# Reading an antibody interface with a DUF3037 protein, swap by swap

The starting design is an antibody Fv modelled against a DUF3037 domain-containing protein from Bacteroidota. Every structure and binding effect described here is a computed prediction, not an experimental finding.

Target sequence: MPEKTLYEYAVVRLVPRVEREEFINVGVALYCRKNRFANVLFHIDETRAHLLCPDVDLEMIRKHLESFVKICVGDKDGGKLATLDLTERFRWLTANRSTVIQCSPVHPGLCNDPAVTLQLLFEKLVL

Starting design: VH: QVQLQESGPGLVKPSETLSLTCTVSGFSVIGNFWHWVRQAPGKGLEWLGVIQGKANTYYNTPFTSRLTISVDTSKNQFSLKLSSVTAADTAVYYCARLRILHFNHWGQGTLVTVSS VL: EIVLTQSPDFQSVTPKEKVTITCRASQSVRSALHWYQQKPDQSPKLLIKHASTLASGIPSRFSGSGSGTDFTLTINSLEAEDAATYYCQQLYTSRSTFGQGTKLEIK

The two are predicted to dock like this:
């Protein structure tokens, strides 16, 4: 019997005008302590983003998402936050914030392969 | 558009290390899952391994002691190193990008010959 | 490890025939099963993704079916240019595997 492991995920949201609380899903971040896995996938549907906010600066948003990825995976170019341990990085990234990039509440689940689960959630929730 | 290009020496001596680089253009190497596949002359496709993020790797079992896959975000590249090569490692080597549980892009492949 | 077993290993075929190639997985891969065509001295070319979705630019004579453990690639009216080796691949786990290949030749 393959042993399932606990994972946690959050949806990454683009909130172009924070005060309006309108958003589109642009990514999924997933964390699995047992597998020492933390990663995020993102995709911006530019048509939906422009419908939500015609003046949105998509280049700036992509830079924020790249920083998010760097922190999540612990890349050296992710600055001081990327040097935190895996759990701390995920908790920091998914904490409640009033910024243009926000996360949903964290959702737990069980998986055999966290990277595969991340791909499936990304397809379902973002694409 | 996303493009993948393998590069590296075409000839490697036995017992040395085979080293290949895949240069990614049109998309960032960060936040993607990058695979290596090879095919020995006249043989089938053989999956070698994957890097997921910075250092989360899975390798095909026969290669776990010899294979290293890594990412260089500053050059937008990912790499393969296979140590202690023999003639059995002569093959065309391909890099590939995973998206939504399928390989949506492949490199053109590069032949590496292991010979004295 | 998920093992993919193709059948047949080799088939000599006549143009305009219907050709069926099977791929059986040692455990369920749901729909994460893909088919490739490879001609001599070329890179593998994706034909079918996710068991049944035709890849862009692939002729409609190619089709795929199945889920779980049993999968089929069908060529409904074989053309001469379809002589090639065909591989199935699973990406349901981080450790991908390929089938051993099926070589089609023209009689």
């Amino acid at each position: 019997m393959p042993e399932k492991t606990l994972y946690e995920y959050a949806v990454v949201r683009l909130v172009p005008r924070v005060e309006r609380e309108e958003f589109i899903n642009v990514g999924v971040a997933l964390y699995c302590r047992k597998n020492r896995f933390a990663n995020v996938l993102f995709h911006i549907d530019e048509t939906r983003a422009h419908l939500l906010c015609p003046d949105v600066d998509l280049e700036m948003i992509r830079k924020h998402l790249e920083s998010f990825v760097k922190i999540c995976v612990g890349d050296k170019d992710g600055g001081k936050l990327a040097t935190l341990d895996l759990t701390e990085r995920f908790r920091w990234l998914t904490a409640n914030r009033s910024t243009v990039i926000q996360c949903s509440p964290v959702h737990p689940g069980l998986c055999n392969d966290p990277a595969v689960t991340l791909q499936l959630l990304f397809e379902k929730l973002v694409l | 558009q996303v493009q993948l290009q393998e590069s590296g020496p075409g000839l490697v001596k036995p017992s040395e290390t085979l080293s290949l680089t895949c240069t990614v253009s049109g998309f960032s190497v960060i936040g993607n899952f990058w695979h290596w596949v090879r095919q020995a002359p006249g043989k089938g496709l053989e999956w070698l391994g994957v890097i997921q993020g910075k250092a989360n790797t899975y390798y095909n079992t026969p290669f776990t002691s010899r294979l290293t896959i890594s990412v260089d975000t500053s050059k937008n590249q990912f790499s393969l190193k296979l140590s202690s090569v023999t003639a059995a490692d002569t093959a065309v080597y391909y890099c590939a990008r995973l998206r939504i549980l399928h390989f949506n892009h492949w490199g053109q492949g590069t032949l590496v010959t292991v010979s004295s | 490890e998920i093992v993919l077993t193709q059948s047949p290993d080799f088939q000599s075929v006549t143009p305009k025939e219907k050709v069926t190639i099977t791929c059986r997985a040692s455990q369920s891969v749901r729909s994460a099963l893909h088919w490739y065509q490879q001609k001599p001295d070329q890179s593998p070319k994706l034909l079918i993704k996710h068991a049944s979705t035709l890849a862009s630019g692939i002729p409609s004579r190619f089709s795929g079916s199945g889920s779980g453990t049993d999968f089929t690639l069908t060529i409904n009216s074989l053309e001469a240019e379809d002589a090639a080796t065909y591989y199935c691949q699973q990406l349901y786990t981080s450790r991908s595997t390929f089938g051993q290949g099926t070589k089609l030749e023209i009689k």

Numbering runs sequentially along each chain rather than following an antibody scheme. Binder residues carry a VH or VL label, and the rest belong to the target.

The heavy chain makes most of the contact. In CDR-H3, VH Leu98, VH Ile100 and VH Leu101 lie along the target helix bearing Val116, Gln119, Leu120, Phe122 and Glu123. From CDR-H1, VH Phe33 meets that same helix, while VH Ile30 rests on another at Val69 and Lys70. VH Lys54 hydrogen-bonds to the backbone of Gly74, and VL Ser94 to the loop residue Asp113.

Each round makes one or more swaps in the current lead, the best design so far, and is judged against it.

## Round 1: VH G53Y, VH I100L and VL S94Y

Together, VH G53Y, VH I100L and VL S94Y underperform badly in silico. In the starting design, VH Gly53 grazes Asn39 and Val73, VH Ile100 sits against Phe122, Glu123 and Leu127, and VL Ser94 bonds to Asp113. The variant cannot be placed reliably on the target, and no single swap can take the blame. The start remains the lead.

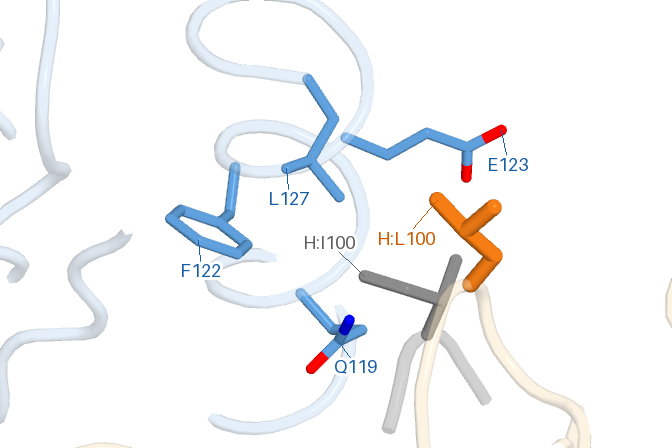
VH I100L is shown near Gln119, Phe122, Glu123 and Leu127, with the old side chain in gray, the new one in orange and target residues in blue. In every panel, a dashed line is a polar contact in that particular model; only those that persist from model to model count as bonds in the text.

## Round 2: VH F33S

VH F33S in CDR-H1 leaves predicted binding about the same and is not kept. The ring's packing against Ala115 and Gln119 gives way to a hydrogen bond with Gln119, and the antibody shifts. It picks up contacts with Asn39, Phe42 and His43, while VH Ile100 lets go of Phe122, Leu127 and its bond to Gln119. The gains and losses may simply cancel.

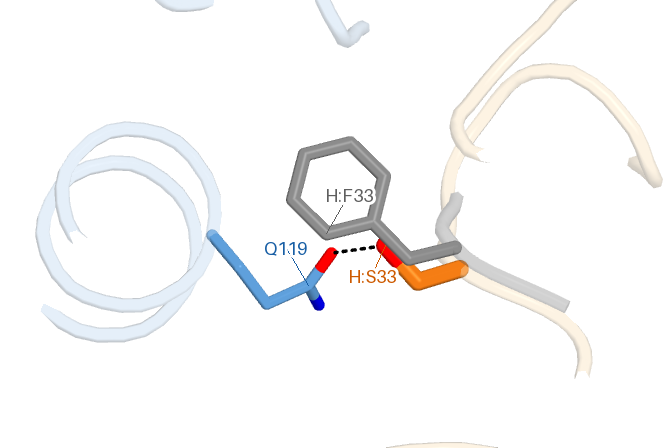
VH F33S appears beside target Gln119, with the old binder laid onto the new pose.

## Round 3: VH G53S

The CDR-H2 swap VH G53S is predicted to boost binding. Serine settles against Val73, which glycine only brushed. Nearby, the backbone of VH Gln52 gains a hydrogen bond to Asn39, and VH Asn56 bonds to the backbone of Arg36 and leans on Phe37. A small side chain may steady a flexible loop against this target strand. The variant becomes the current lead.

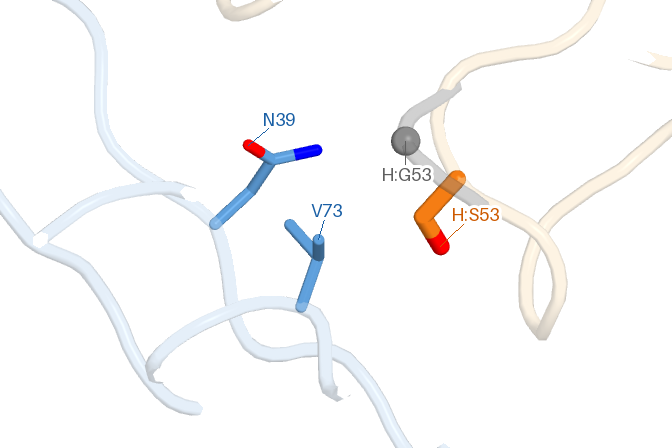
VH G53S is shown with target Asn39 and Val73.

## Round 4: VH G31L

By the score, VH G31L in CDR-H1 is far inferior. Glycine lies at the edge of contact with Val40, Leu41 and Val69, whereas leucine presses on Glu66 and Val69. Other contacts form too, including a hydrogen bond from VH Ser28 to Glu66, but VH Asn56 loses its bond to Arg36. The added bulk may disturb how the loops sit, and glycine stays.

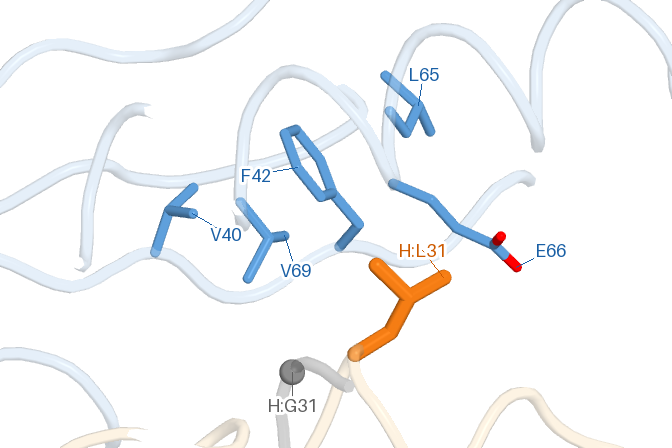
VH G31L is drawn among target Val40, Phe42, Leu65, Glu66 and Val69.

## Round 5: VH I100W

VH I100W in CDR-H3 is predicted to diminish binding sharply. Tryptophan still reaches Glu123 and Leu127, but the position's backbone hydrogen bond to Gln119 disappears. Contacts with Lys70 and Arg36 also go, and a new salt bridge between VH Lys54 and Asp75 does not rescue the design. The indole is probably too large to lie well on this helix, and the swap is dropped.

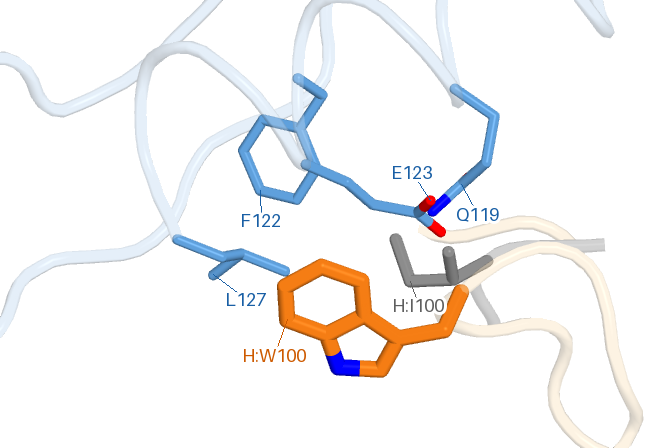
VH I100W is shown with target Gln119, Phe122, Glu123 and Leu127.

## Round 6: VL Y92H

With VL Y92H in CDR-L3, the design outperforms the current lead in silico and replaces it. Tyrosine skims Asn112 and Val116, and the smaller histidine skims only Val116. Elsewhere, VH Arg99 gains packing against Phe122. The benefit may be indirect, since the histidine's own contacts do not explain it.

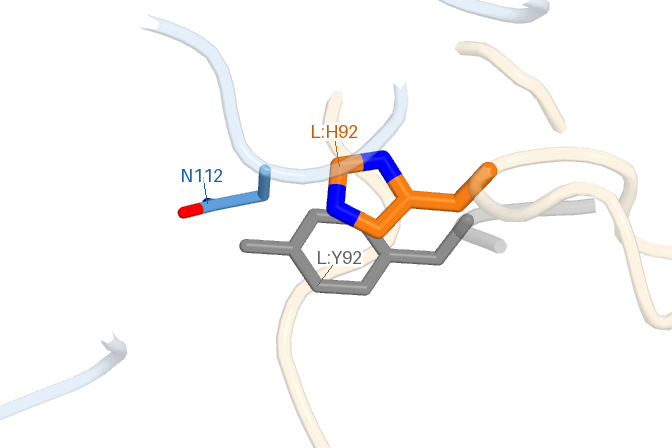
VL Y92H appears beside target Asn112.

## Round 7: VH G31M, VH N56K and VH I100Y

The combination of VH G31M, VH N56K and VH I100Y is far inferior by the score and is set aside. Methionine reaches Leu65 and Glu66. Lysine keeps asparagine's bond to the Asn35 backbone but loses Arg36 and Phe37, while tyrosine keeps Leu127 but loses Phe122 and Glu123. The backbone bond from VH Leu101 to Gln119 breaks as well. Every swap adds bulk, but their effects cannot be separated.

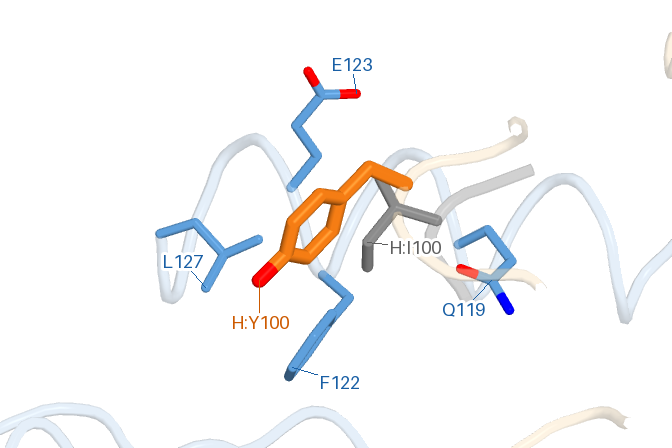
VH I100Y is drawn with target Gln119, Phe122, Glu123 and Leu127.

## Round 8: VH I100E

VH I100E underperforms by a wide margin in silico, so isoleucine stays. It nestles against Phe122, Glu123 and Leu127 in the current lead, while the glutamate variant has no dependable modelled position. A negative charge would plausibly be unwelcome between hydrophobic side chains and the acidic Glu123.

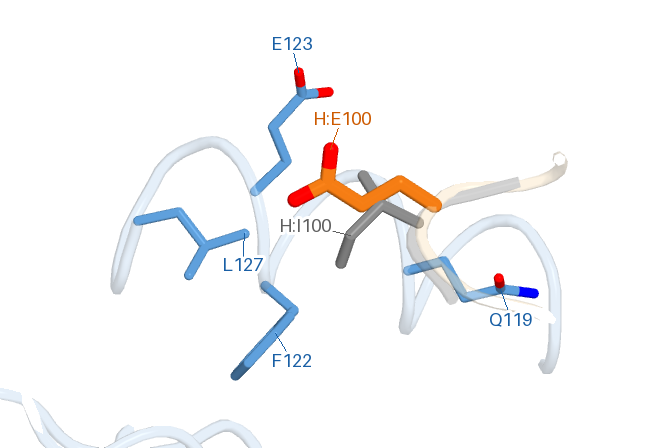
VH I100E is laid onto the earlier design's pose, near target Gln119, Phe122, Glu123 and Leu127.

## Round 9: VH I100N

VH I100N is predicted to diminish binding and is not carried forward. Asparagine retains the contact with Glu123 but gives up Phe122 and Leu127. Its backbone bonds to Gln119, while that of VH Leu101 stops doing so. A polar amide seems a poor substitute for isoleucine on this partly hydrophobic patch.

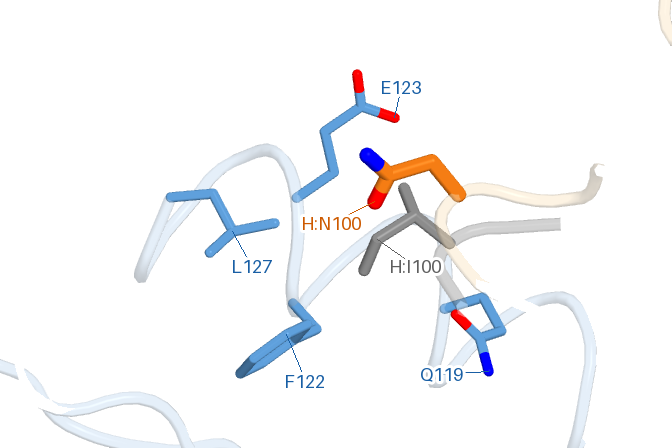
VH I100N is shown alongside target Gln119, Phe122, Glu123 and Leu127.

## Round 10: VL S94P

In silico, VL S94P in CDR-L3 underperforms severely, leaving the lead unchanged. Serine holds Asp113 through both its backbone and its side chain, and no trustworthy pose emerges with proline. Proline lacks a hydroxyl and a backbone NH, and it restricts the loop's shape, any of which could undo that attachment.

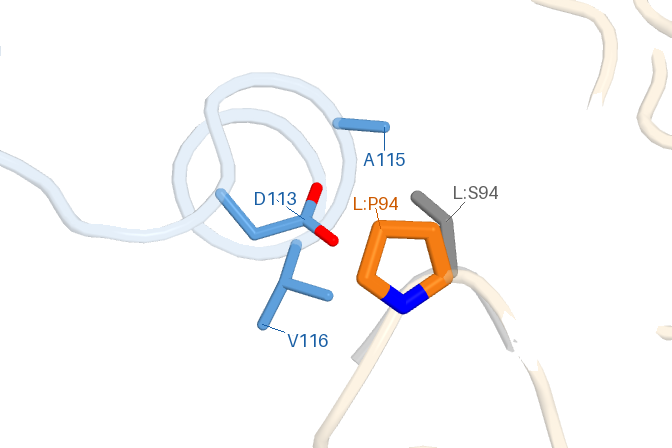
VL S94P is overlaid on the earlier design's pose, with target Asp113, Ala115 and Val116.

## Round 11: VH N56Y

The CDR-H2 swap VH N56Y proves far inferior by the score and is discarded. Asparagine hydrogen-bonds to the backbones of Asn35 and Arg36 and rests on Phe37. With tyrosine, the antibody's placement becomes uncertain. A short amide suits exposed backbone, and a long aromatic side chain probably cannot reproduce that geometry.

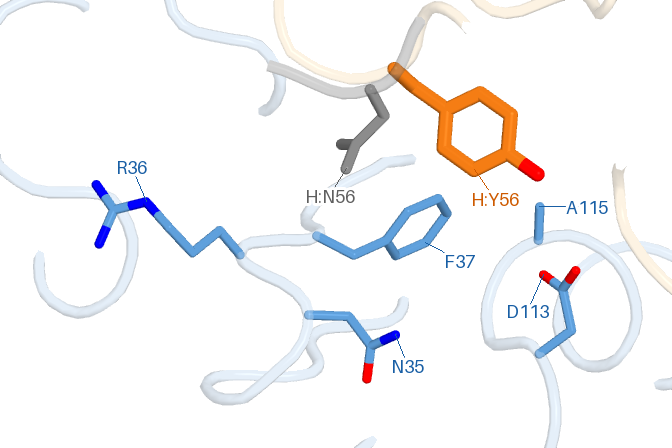
VH N56Y is drawn with target Asn35, Arg36, Phe37, Asp113 and Ala115.

## Round 12: VH L98N

VH L98N in CDR-H3 is superior by the score and joins the current lead. By this stage leucine makes only glancing contact with Gln119, whereas asparagine forms a hydrogen bond to it. The two side chains are similar in size, so the gain likely comes from giving the target's amide a polar partner.

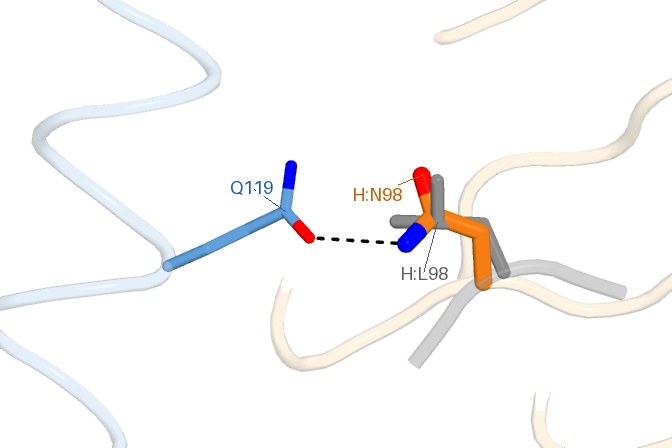
VH L98N appears beside target Gln119.

## Round 13: VH R99K, VL L91Y and VL T93A

Combining VH R99K, VL L91Y and VL T93A is predicted to diminish binding greatly, and none is kept. In the current lead, VH Arg99 in CDR-H3 bonds to the Phe42 backbone and lies against Phe122. In CDR-L3, VL Leu91 and VL Thr93 just reach Val116, the latter also grazing Asp113. Losing arginine's guanidinium group could matter, but with simultaneous swaps and no reliable pose, the cause stays open.

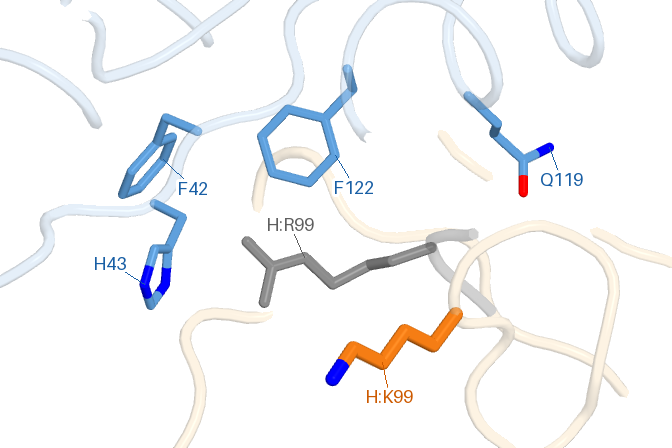
VH R99K is placed on the earlier design's pose, near target Phe42, His43, Gln119 and Phe122.

## Round 14: VH N104S, VL R30D and VL A32L

Together, VH N104S, VL R30D and VL A32L outperform the current lead in silico, and all are carried forward. Neither VH position 104 in CDR-H3 nor VL position 30 in CDR-L1 has a lasting target contact before or after. VL Leu32 lightly touches Val116 and Leu120, which alanine did not, and VH Arg99 gains contact with Leu41. Extra hydrophobic cover may help, but no swap can be credited alone.

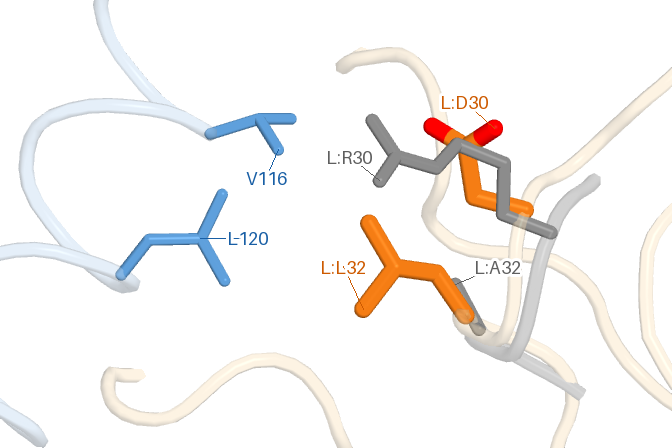
VL A32L and VL R30D are shown with target Val116 and Leu120.

## Round 15: VL T93Y

VL T93Y in CDR-L3 is roughly level by the score, so threonine stays. Where threonine grazes Asp113 and Val116, tyrosine lies against Pro2 and Asn112 and bonds to Asp113 through its backbone. The heavy chain gains contacts with Asn39, Glu123 and Leu127 but loses others with Ala115, Asn35 and Leu41. This looks like a rearrangement with no net benefit.

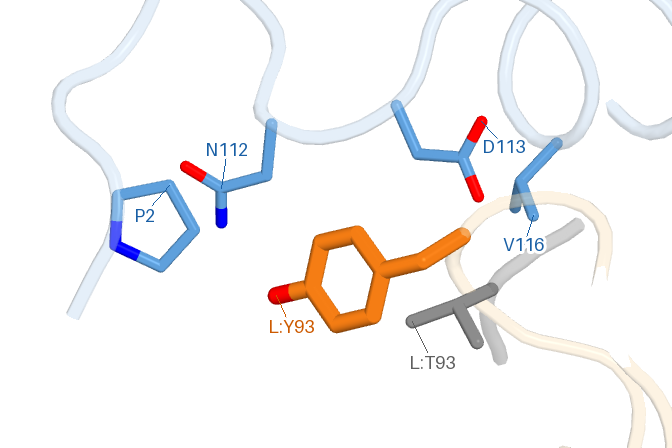
VL T93Y is drawn among target Pro2, Asn112, Asp113 and Val116.

## Round 16: VH I100T

Predicted binding is essentially unchanged by VH I100T, and the lead keeps isoleucine. Threonine preserves both the backbone bond to Gln119 and the packing against Phe122, while VL His50 gains a hydrogen bond to Glu123. Like isoleucine, threonine branches at its beta carbon, which suggests that this compact shape matters here.

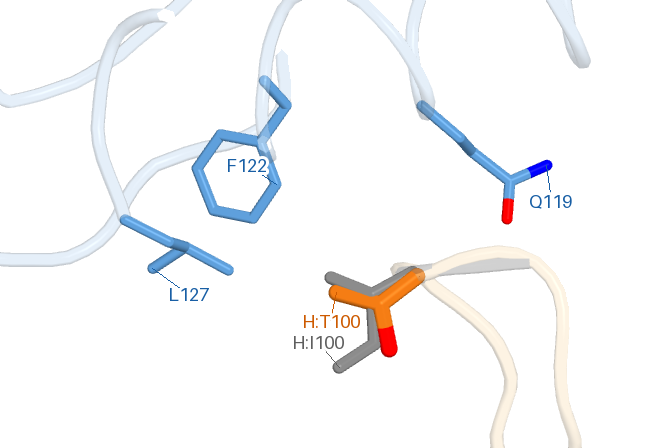
VH I100T is shown with target Gln119, Phe122 and Leu127.

## Round 17: VH S53L

VH S53L in CDR-H2 underperforms in silico and is not adopted. Leucine meets Val73 as serine does, and VH Ile100 gains Leu127. However, VH Ile30 loses Lys70, VH Phe33 loses Ala115, and VH Asn56 loses its bond to Asn35. The larger side chain may nudge neighbouring residues off the target.

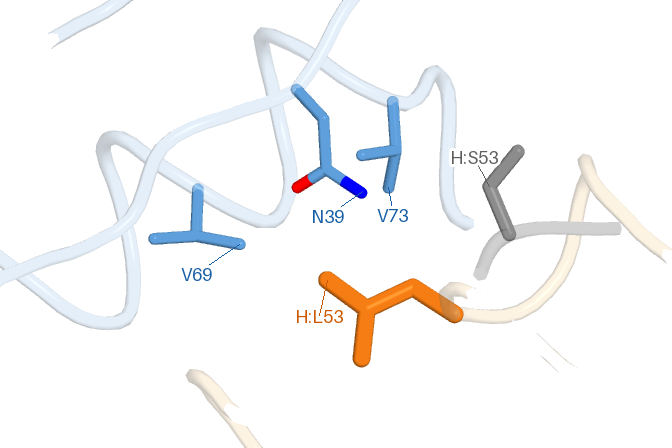
VH S53L appears with target Asn39, Val69 and Val73.

## The best design of the series

The lead from round 14 ranks highest. It is far superior to the start by the score, and its interface is predicted with confidence. It carries G53S, L98N and N104S in VH, and R30D, A32L and Y92H in VL.

Final design: VH: QVQLQESGPGLVKPSETLSLTCTVSGFSVIGNFWHWVRQAPGKGLEWLGVIQSKANTYYNTPFTSRLTISVDTSKNQFSLKLSSVTAADTAVYYCARNRILHFSHWGQGTLVTVSS VL: EIVLTQSPDFQSVTPKEKVTITCRASQSVDSLLHWYQQKPDQSPKLLIKHASTLASGIPSRFSGSGSGTDFTLTINSLEAEDAATYYCQQLHTSRSTFGQGTKLEIK

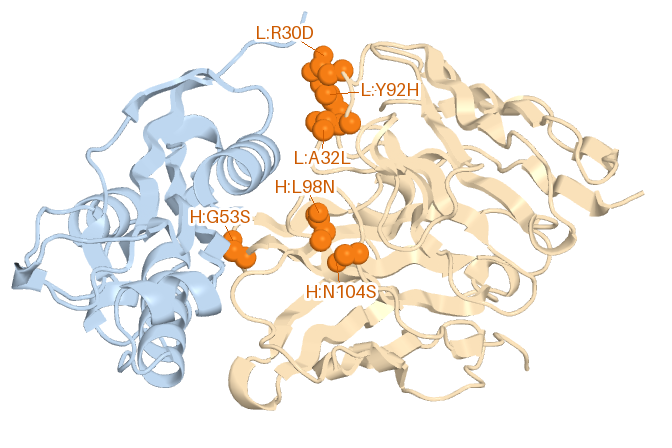
The whole final complex is shown with the target in pale blue, the binder in pale orange and the side chains that differ from the start as orange spheres.

## What this target wants from a binder

The predictions favor an interface built around target Gln119, with hydrogen bonds from the side chain of VH Asn98 and the backbones of VH Ile100 and VH Leu101. Packing surrounds this polar centre: VH Leu101 covers Val116 and Leu120, and VH Arg99 spans Leu41 and Phe122 while bonding to the Phe42 backbone. VH position 100 does best with a compact, beta-branched isoleucine or threonine against Phe122.

Farther out, the models prefer a small serine at VH 53 against Val73, an asparagine at VH 56 for the backbones of Asn35 and Arg36, and a serine at VL 94 for Asp113. VH Ile30 covers the helix around Val69, with glycine favored next door at VH 31. There is more latitude at VH 33 and VL 93, which tolerate serine and tyrosine respectively.

The predictions argue against bulk at VH 31, 53 and 56, against tryptophan, glutamate or asparagine at VH 100, and against proline at VL 94. They favor side chains that fit the available space and preserve the surrounding hydrogen bonds over those that merely reach more of the target.